Changing an antibody Fv against thioredoxin

The target is thioredoxin from Bacillales: MQRLYQLSEIKKMIQERALVLLLIKTNQCGVCESIQAKAAGLLESYAGVKGIYVFMEDAPDTAAEYLALSAPTLLLFCQGKEVYRESRFVRFDELEKVLQRYEEALGNL

The starting Fv, with VH and VL each numbered sequentially, is: VH: QVQLVQSGAEVKKPGASVKVSCKASGYTYRSDAIHWVRQAPGQGLEWMGYIKLDTGKPKYNEKFKGKATMTSDTSASTAYMELSSLRSDDTAVYYCARGRSYMPYFDYWGQGTTVTVSS VL: DIVMTQSPSTLSASVGDRVTITCKASQSVYYELAWYQQKPGKAPKLLISDASRLQSGVPSRFSGSGSGTEFTLTISSLQPDDFATYFCQQHFEDPLTFGQGTKLEIK

In silico complex, binder last:
């Protein structure tokens, strides 16, 4: 997953790529590290999905922009629009179902 | 529903090889992997590694590198594990189990294959 | 490798008892701990993942708690079907490792 440092970089990536998985995390967050590792493993099977992450400490306006009330927060964007989110305990089995659905929808366009 | 069906019990002499199969059926995600777990008689469970069903790429527990070889037939949804240079302490039940590569806990298990190594 | 240590190794209990099994990790695994039940001659059955997430079809008398290095499996009112061996497993890092098991026996 690619590290970003500014909200402007995050917004640009979301607009430029068809599918973007964004992890919003904090320093000294062990569960964030687990979630990041699982997300990276999932994306090995989904090359069309761009994975990015940001520390709240680097871009504190990101939490306000996306209403991320806790860390970790994991967000999926399709064609610039938020289509899925989870916080703290991410259900990666549900996330994979959503990824497959949006990939199929994009393939039918 | 996911189902894992393993090949039957094997009796081997020391120095031989054995190949265990695990046929997966039911719902499958790209991230699905077949994990191999052994259980020696009266002992606990030991993770040996996995093979990804989409790519056929294995990952091994370092302890079993050189002992175990994991392969797959992706078109048949079948994973294989070959054990080489068998010793009496390779006597165990060998389970295959379904996990996702990113969620390495095992929600579906095969019935187990007993491998007995005796002279 | 992360060493998982269960206690007790054997537990004798009666139907209706509340039982608790402990699992300790040699380093933090955060919430990435699973519990399995195994009956003789059968494959293990997943009960709990992520320390406390009860799996579909598992009775609500089973619960998991803990984080970091110390975890518990609790059965609130023991039933005849619950006499089995229980294993914890960390799913935080490779190699995946299991506890040595806790055999739950009829008293």
């Amino acid at each position: 997953m690619q590290r970003l440092y500014q909200l402007s970089e995050i917004k640009k990536m979301i607009q430029e790529r068809a599918l973007v998985l964004l992890l919003i995390k904090t320093n000294q967050c062990g569960v964030c590290e687990s979630i990041q590792a699982k997300a990276a493993g999932l994306l090995e099977s989904y090359a069309g999905v761009k994975g990015i992450y940001v520390f709240m400490e680097d871009a504190p306006d990101t939490a306000a922009e996306y209403l991320a009330l806790s860390a970790p927060t994991l967000l999926l964007f399709c064609q610039g629009k938020e289509v899925y989110r989870e916080s703290r305990f991410v259900r990666f089995d549900e996330l994979e179902k959503v990824l497959q659905r949006y990939e199929e929808a994009l393939g039918n366009l | 529903q996911v189902q894992l069906v393993q090949s039957g019990a094997e009796v081997k002499k020391p120095g031989a090889s054995v190949k265990v199969s695990c046929k997966a059926s039911g719902y499958t995600y790209r991230s699905d992997a077949i994990h191999w777990v052994r259980q020696a008689p009266g002992q606990g469970l030991e993770w040996m590694g996995y093979i990804k069903l989409d790519t056929g790429k294995p990952k091994y527990n370092e302890k079993f590198k050189g002992k175990a070889t994991m392969t797959s037939d992706t078109s048949a949804s079948t994973a294989y594990m070959e054990l080489s240079s068998l010793r009496s302490d390779d006597t165990a039940v060998y389970y295959c189990a379904r996990g996702r590569s990113y969620m390495p806990y095992f929600d579906y298990w095969g019935q187990g294959t007993t491998v007995t190594v005796s002279s | 490798d992360i060493v998982m240590t269960q206690s007790p190794s054997t537990l004798s209990a009666s139907v209706g008892d509340r039982v608790t099994i402990t699992c300790k990790a040699s380093q933090s695994v955060y919430y990435e701990l699973a519990w399995y039940q195994q009956k003789p001659g059968k494959a293990p059955k997943l009960l709990i993942s992520d320390a406390s997430r009860l799996q579909s079809g598992v009775p609500s008398r089973f619960s998991g708690s803990g984080s970091g290095t110390e975890f518990t499996l609790t059965i609130s009112s023991l039933q005849p079907d619950d006499f089995a061996t229980y294993f914890c497993q960390q799913h935080f890092e490779d190699p995946l490792t299991f506890g040595q098991g806790t055999k739950l026996e009829i008293k």

All structures and binding effects here come from computation rather than measurement.

What happens if VL His91, which only grazes target Lys38, changes to Tyr? In silico, the variant is level with the starting design, which remains the reference for comparison. The new residue's backbone hydrogen-bonds to target Lys38, and VH Tyr27 gains a hydrogen bond to target Gln100, but neither brings a clear benefit.

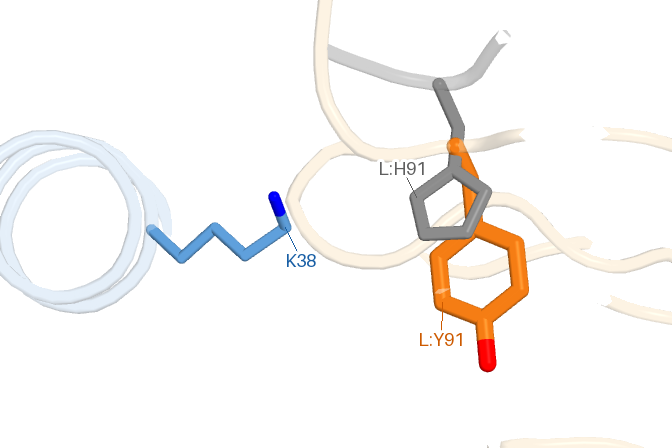
VL His91 to Tyr beside target Lys38, with the old side chain gray, the new one orange and the target blue. Throughout, dashed lines are the polar contacts of just the one model drawn; a bond that most other predictions lack is treated as absent in the text.

What comes of changing VL Leu96, which has no lasting target contact, to Pro? This design outperforms the reference in silico and replaces it. The proline makes no lasting contact either, but VL Tyr31 now hydrogen-bonds to the backbone of target Val90, and the backbones of VL His91 and VL Phe92 bond to target Lys38. Proline restricts backbone motion, so it may hold its loop in a useful shape.

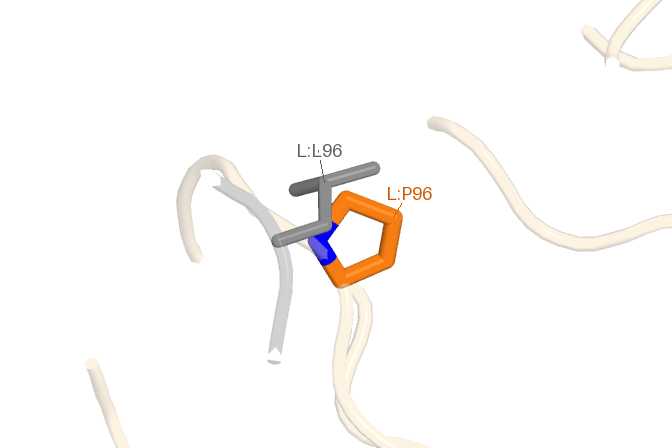
VL Leu96 to Pro, with no target residue near enough to draw.

VL Tyr31 rests against target Phe89 and bonds to the backbone of target Val90, so how does a change to Ile fare? It underperforms in silico and is dropped. Isoleucine still meets target Phe89 but has no hydroxyl for the backbone bond, and VL hydrogen bonds to target Ser34 and Lys38 also disappear. The tyrosine probably helps seat this side of the Fv.

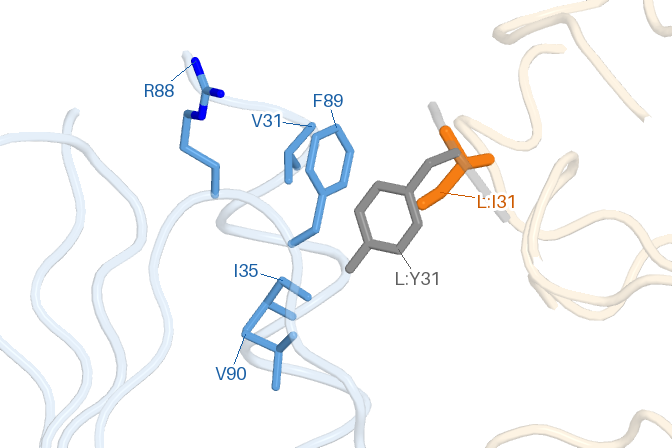
VL Tyr31 to Ile among target Val31, Ile35, Phe89 and Val90.

What if VH Thr28, brushing target Gln100, becomes Gln, while VH Arg100, lying against target Asp93 and salt-bridging target Glu96, becomes Lys? The pair roughly ties with the reference and is not kept. The glutamine has no stable contact, while the lysine preserves the salt bridge, suggesting that either positive side chain can serve this acidic patch.

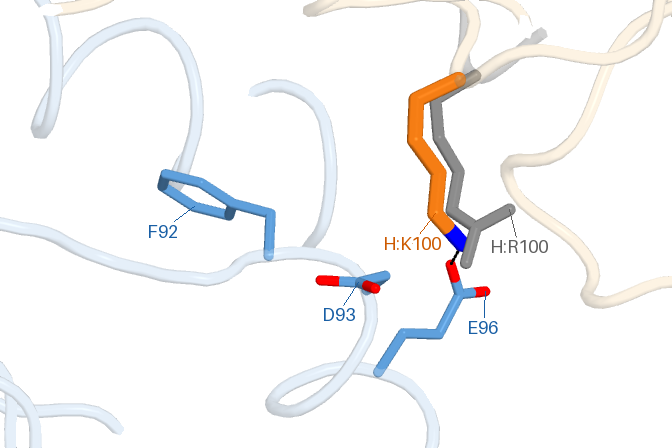
VH Arg100 to Lys near target Phe92, Asp93 and Glu96.

VL Arg53 sits near the like charge of target Arg91 and forms a salt bridge with target Asp93. What does changing it to Asn do? Computed performance hardly moves, and the reference stands. Asparagine only skims target Arg91, so losing a repulsion and an attraction together may cancel out.

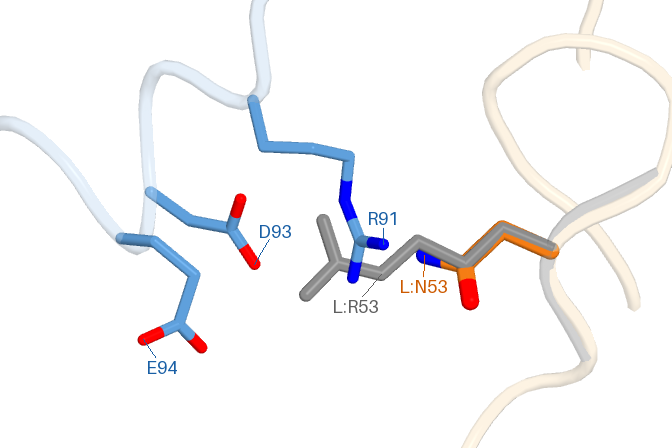
VL Arg53 to Asn near target Arg91, Asp93 and Glu94.

VH Tyr102 nestles against target Lys38, Gly41, Leu42 and Phe92 and hydrogen-bonds to target Glu96. What if it becomes Ile, while VL Arg53, beside target Arg91 and Asp93, becomes Tyr? The result is on a par with the reference, which stays. Isoleucine keeps contact with target Gly41, Leu42 and Phe92, while target Arg91 meets the new tyrosine and gains a salt bridge to VL Asp50. Those gains might offset the lost hydrogen bond.

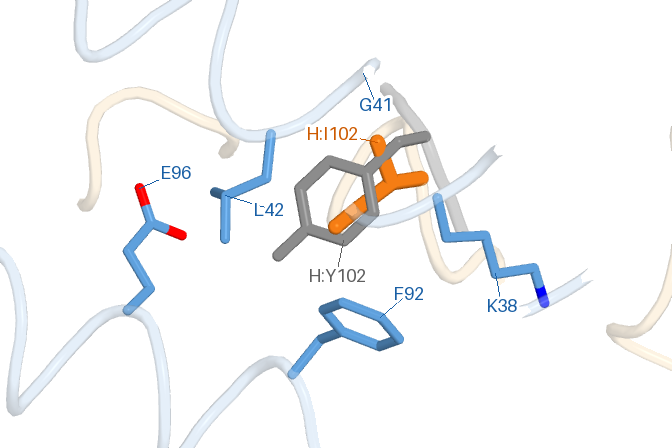
VH Tyr102 to Ile among target Lys38, Gly41, Leu42, Phe92 and Glu96.

How does the design respond when VH Asp54, without a stable target contact in the reference, changes to Ser? It performs about the same in silico, and the change is left behind. Serine finds no partner either, which probably explains the indifference.

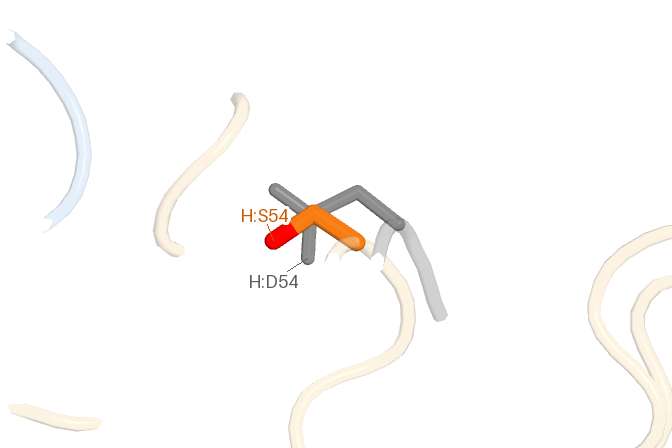
VH Asp54 to Ser, with no target residue within drawing range.

VH Arg30 touches target Ser45 and Tyr46, bonds to the former's backbone and salt-bridges target Glu103, while VL Tyr30 covers target Gly30 and Val31. What follows from VH Arg30 to Gln with VL Tyr30 to His? Together they underperform in silico and are discarded. Glutamine retains only target Tyr46, and histidine only target Val31. Either loss of contact could be responsible.

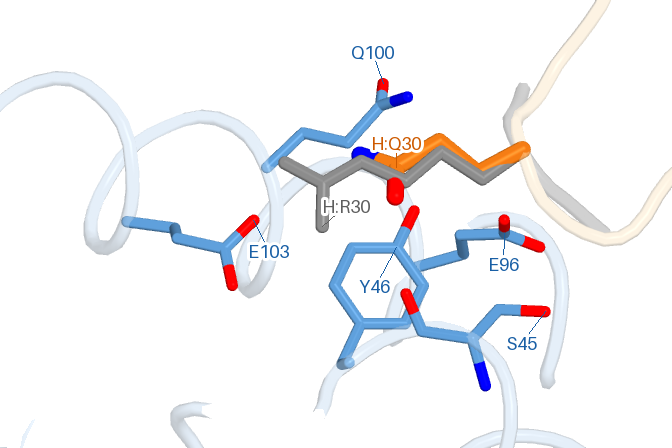
VH Arg30 to Gln near target Ser45, Tyr46 and Glu103.

What about VH Tyr102 to Gln, at the patch around target Leu42 and Phe92, together with VL Tyr31 to Leu, at target Phe89 and Val90? This variant underperforms by a wide margin in silico, so the reference holds. The Fv cannot be placed reliably on the target, leaving no contacts to interpret. Removing both rings may take away too much packing at once.

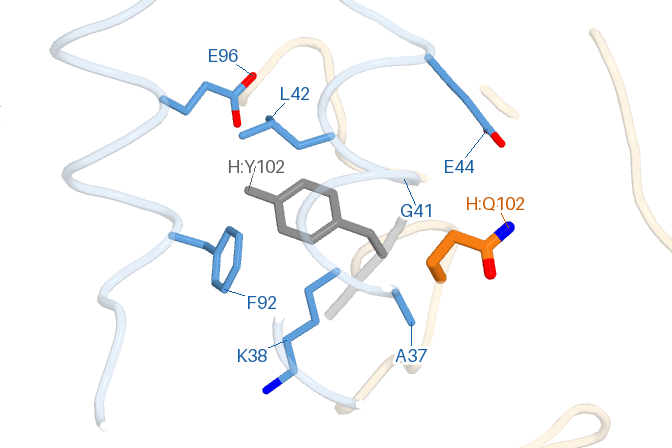
VH Tyr102 to Gln with target Lys38, Gly41, Leu42, Phe92 and Glu96.

VL Glu32 hydrogen-bonds to target Ser34 and salt-bridges target Lys38. What if it becomes Met, while VH Arg30, engaging target Ser45, Tyr46 and Glu103, becomes Pro? The pair outperforms in silico and gives the new reference. Proline touches only target Tyr46, and methionine lies along target Ile35 and Lys38. New hydrogen bonds link VH Tyr27 to target Gln100, the VH Tyr102 backbone to target Lys38, and the VL Phe92 backbone to target Ser34. Nonpolar packing or a stiffer loop may outweigh the lost salt bridges, though neither change can be credited alone.

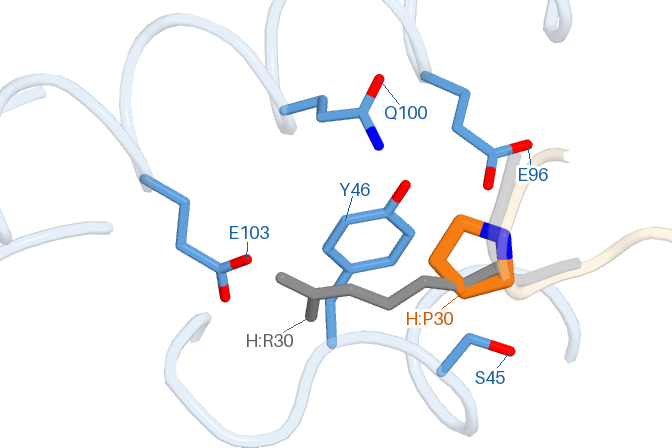
VH Arg30 to Pro near target Ser45, Tyr46 and Glu103.

VH Met103 leans on target Lys38 and Phe92, while VL Phe92 touches target Ser34 and bonds through its backbone to target Ser34 and Lys38. How do VH Met103 to Leu and VL Phe92 to Ser fare together? They outperform the reference in silico, and both are carried forward. Leucine keeps the same partners, serine keeps the backbone bond to target Lys38, and VL Tyr30 now reaches target Ser34. A smaller side chain may let its neighbours settle, or leucine may fit more snugly; this round cannot separate the two.

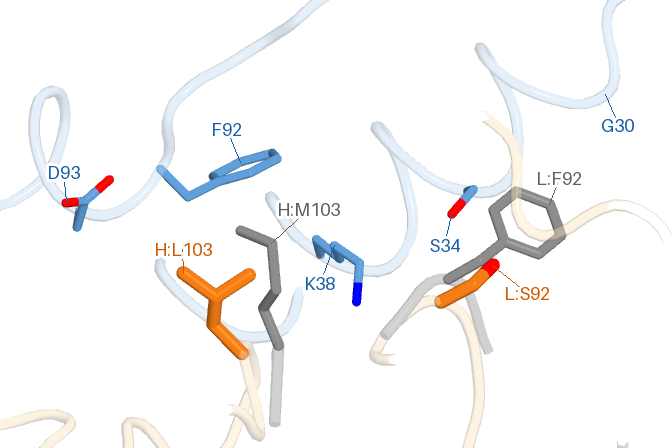
VL Phe92 to Ser and VH Met103 to Leu around target Ser34, Lys38 and Phe92.

What is the effect of changing VH Ser31, which hydrogen-bonds to target Glu96, to Thr? It is roughly a draw in silico, so serine stays. Threonine keeps the bond and adds packing against target Leu42, Tyr46 and Glu96, but VL Ser92 loses its bond to target Lys38, perhaps offsetting the gain.

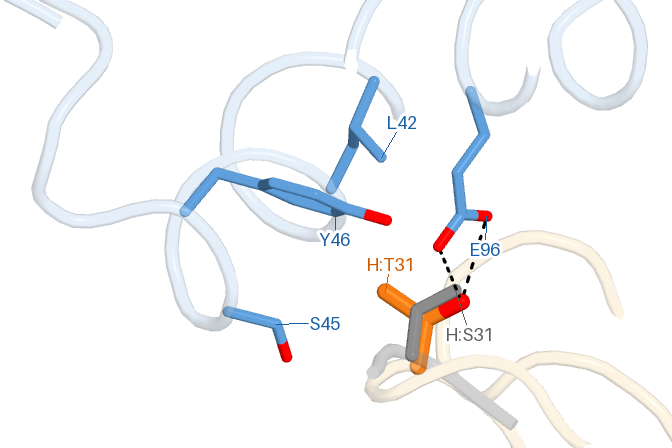
VH Ser31 to Thr beside target Leu42, Ser45, Tyr46 and Glu96.

And if VH Ser31 to Thr, at target Glu96, comes with VL Tyr30 to Asp, replacing a ring that covers target Gly30, Val31 and Ser34? The combination underperforms in silico and is set aside. Threonine still bonds to target Glu96, while aspartate touches target Val31 and bonds to target Ser34 but loses target Gly30. Since threonine alone is neutral, the aspartate is the likelier cause: a small charged group probably suits this largely nonpolar surface less than a ring does.

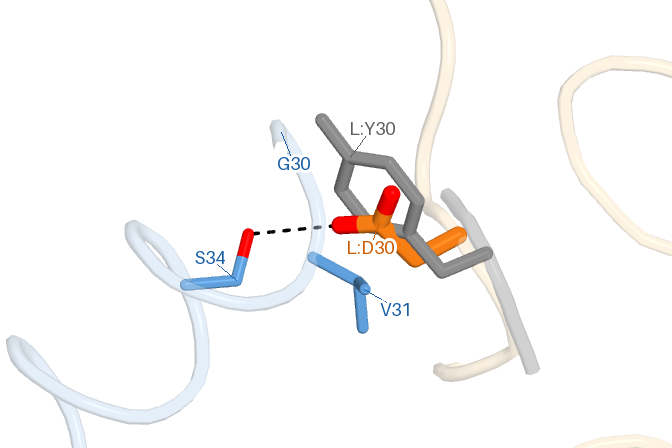
VL Tyr30 to Asp beside target Gly30, Val31 and Ser34.

VL His91 and VL Ser92 both hold target Lys38 through their backbones. What happens with VL His91 to Tyr and VL Ser92 to Phe? In silico the design underperforms heavily, and neither change is kept. The Fv shifts, with both backbones now bonding to target Arg101 and the phenylalanine meeting target Lys97. These same residues are tolerated together in the first round, so their bulk may conflict with changes adopted since.

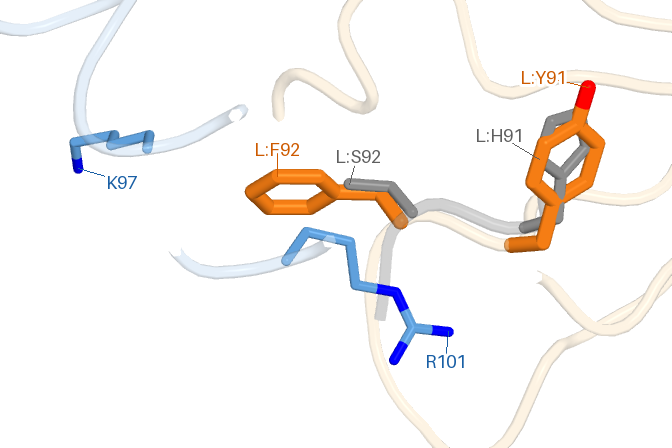
VL His91 to Tyr and VL Ser92 to Phe near target Lys97 and Arg101, with the old binder laid onto the new pose.

What if VL His91 to Tyr, again at target Lys38, is paired with VL Glu93 to Ser, at a position with no stable target contact? The variant greatly underperforms the reference in silico and is rejected. No dependable binding arrangement emerges, so contacts cannot explain the result. The tyrosine, shared with the previous round, is a suspect but is not tested alone in this background.

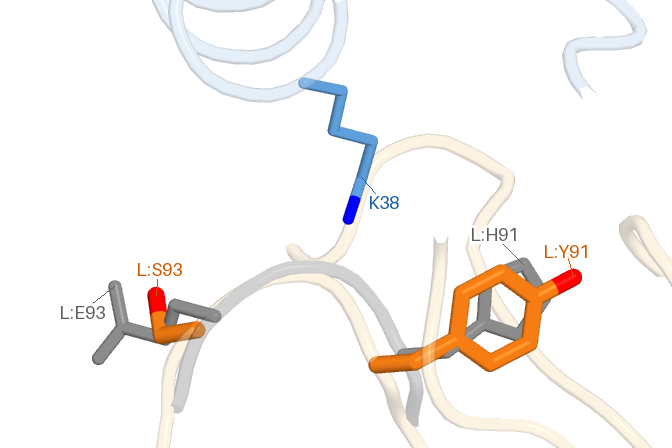
VL His91 to Tyr and VL Glu93 to Ser near target Lys38, with the variant laid onto the earlier design's pose.

VH Leu103 touches target Lys38 and Phe92, and VL Asp50 lies near the like charge of target Asp93. What do VH Leu103 to Met and VL Asp50 to Glu bring? The outcome about matches the reference, which is retained. Methionine has the same partners, and glutamate leaves the like charges close, so both swaps seem to preserve the local chemistry.

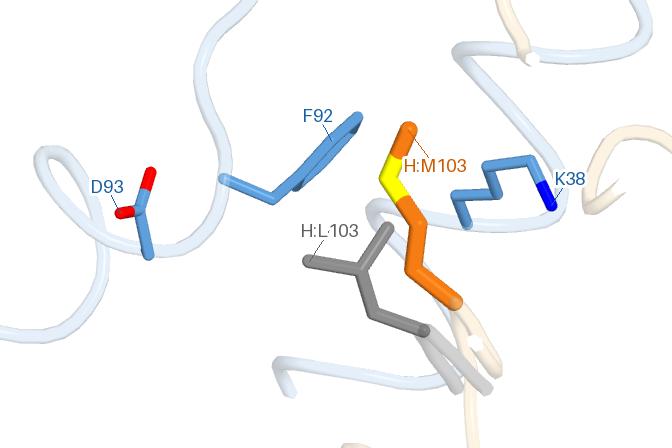
VH Leu103 to Met near target Lys38, Phe92 and Asp93.

How does VH Pro30 to Arg, at target Tyr46, combine with VH Tyr102 to Trp, replacing a residue that sits on target Leu42 and Phe92 and bonds to target Lys38 and Glu96? The two underperform in silico and are not adopted. Arginine recovers its earlier contacts, and tryptophan keeps the packing but neither hydrogen bond. VH Lys52 also loses its bond to target Ser45. The missing bonds, the loss of proline's rigidity, or both may account for the decline.

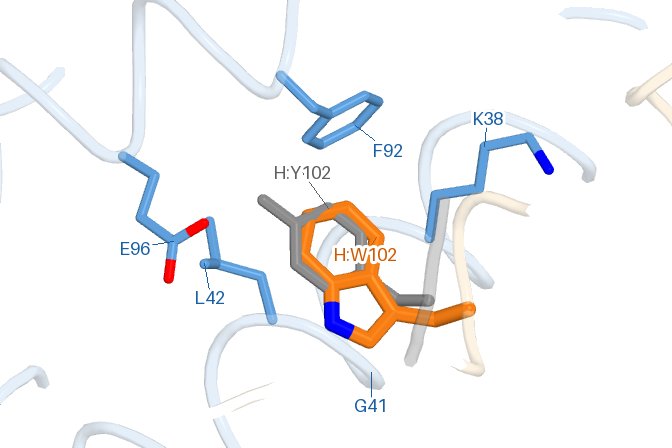
VH Tyr102 to Trp among target Lys38, Gly41, Leu42, Phe92 and Glu96.

The best design overall carries VH Arg30 to Pro, VH Met103 to Leu, VL Glu32 to Met, VL Phe92 to Ser and VL Leu96 to Pro. It far outperforms the start in silico, and its interface is predicted with confidence.

Its sequence is: VH: QVQLVQSGAEVKKPGASVKVSCKASGYTYPSDAIHWVRQAPGQGLEWMGYIKLDTGKPKYNEKFKGKATMTSDTSASTAYMELSSLRSDDTAVYYCARGRSYLPYFDYWGQGTTVTVSS VL: DIVMTQSPSTLSASVGDRVTITCKASQSVYYMLAWYQQKPGKAPKLLISDASRLQSGVPSRFSGSGSGTEFTLTISSLQPDDFATYFCQQHSEDPPTFGQGTKLEIK

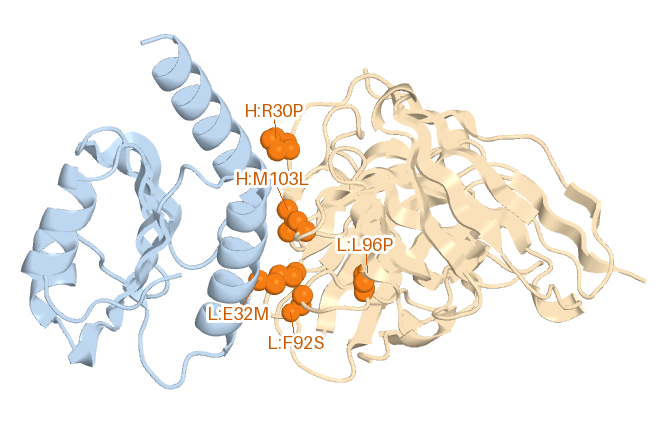
The whole final complex, with the target pale blue, the binder pale orange and side chains that differ from the start as orange spheres.

For this target, the predictions favor nonpolar packing supported by hydrogen bonds. They prefer VL Tyr30 over target Gly30 and Val31, and VL Tyr31 against target Phe89, where it also bonds to the backbone of target Val90. VH Tyr102 covers the patch around target Leu42 and Phe92, with either Leu or Met beside it at VH position 103. Target Lys38 is held by these two VH residues, by VL Met32, and by the backbones of VL His91 and VL Ser92. Around the acidic target Glu96, the models accept Arg or Lys at VH position 100 and Ser or Thr at VH position 31. Loop shape also appears to matter, with VL Pro96 favored on its own and VH Pro30 in company with VL Met32.

The predictions argue against replacing VL Tyr30 or VL Tyr31 with smaller side chains. They also disfavor Gln or Trp at VH position 102 and, in the final background, Tyr at VL position 91, although that evidence comes from paired changes. An extra hydrogen bond or salt bridge does not by itself ensure stronger predicted binding, so judge each change by what happens across the whole interface.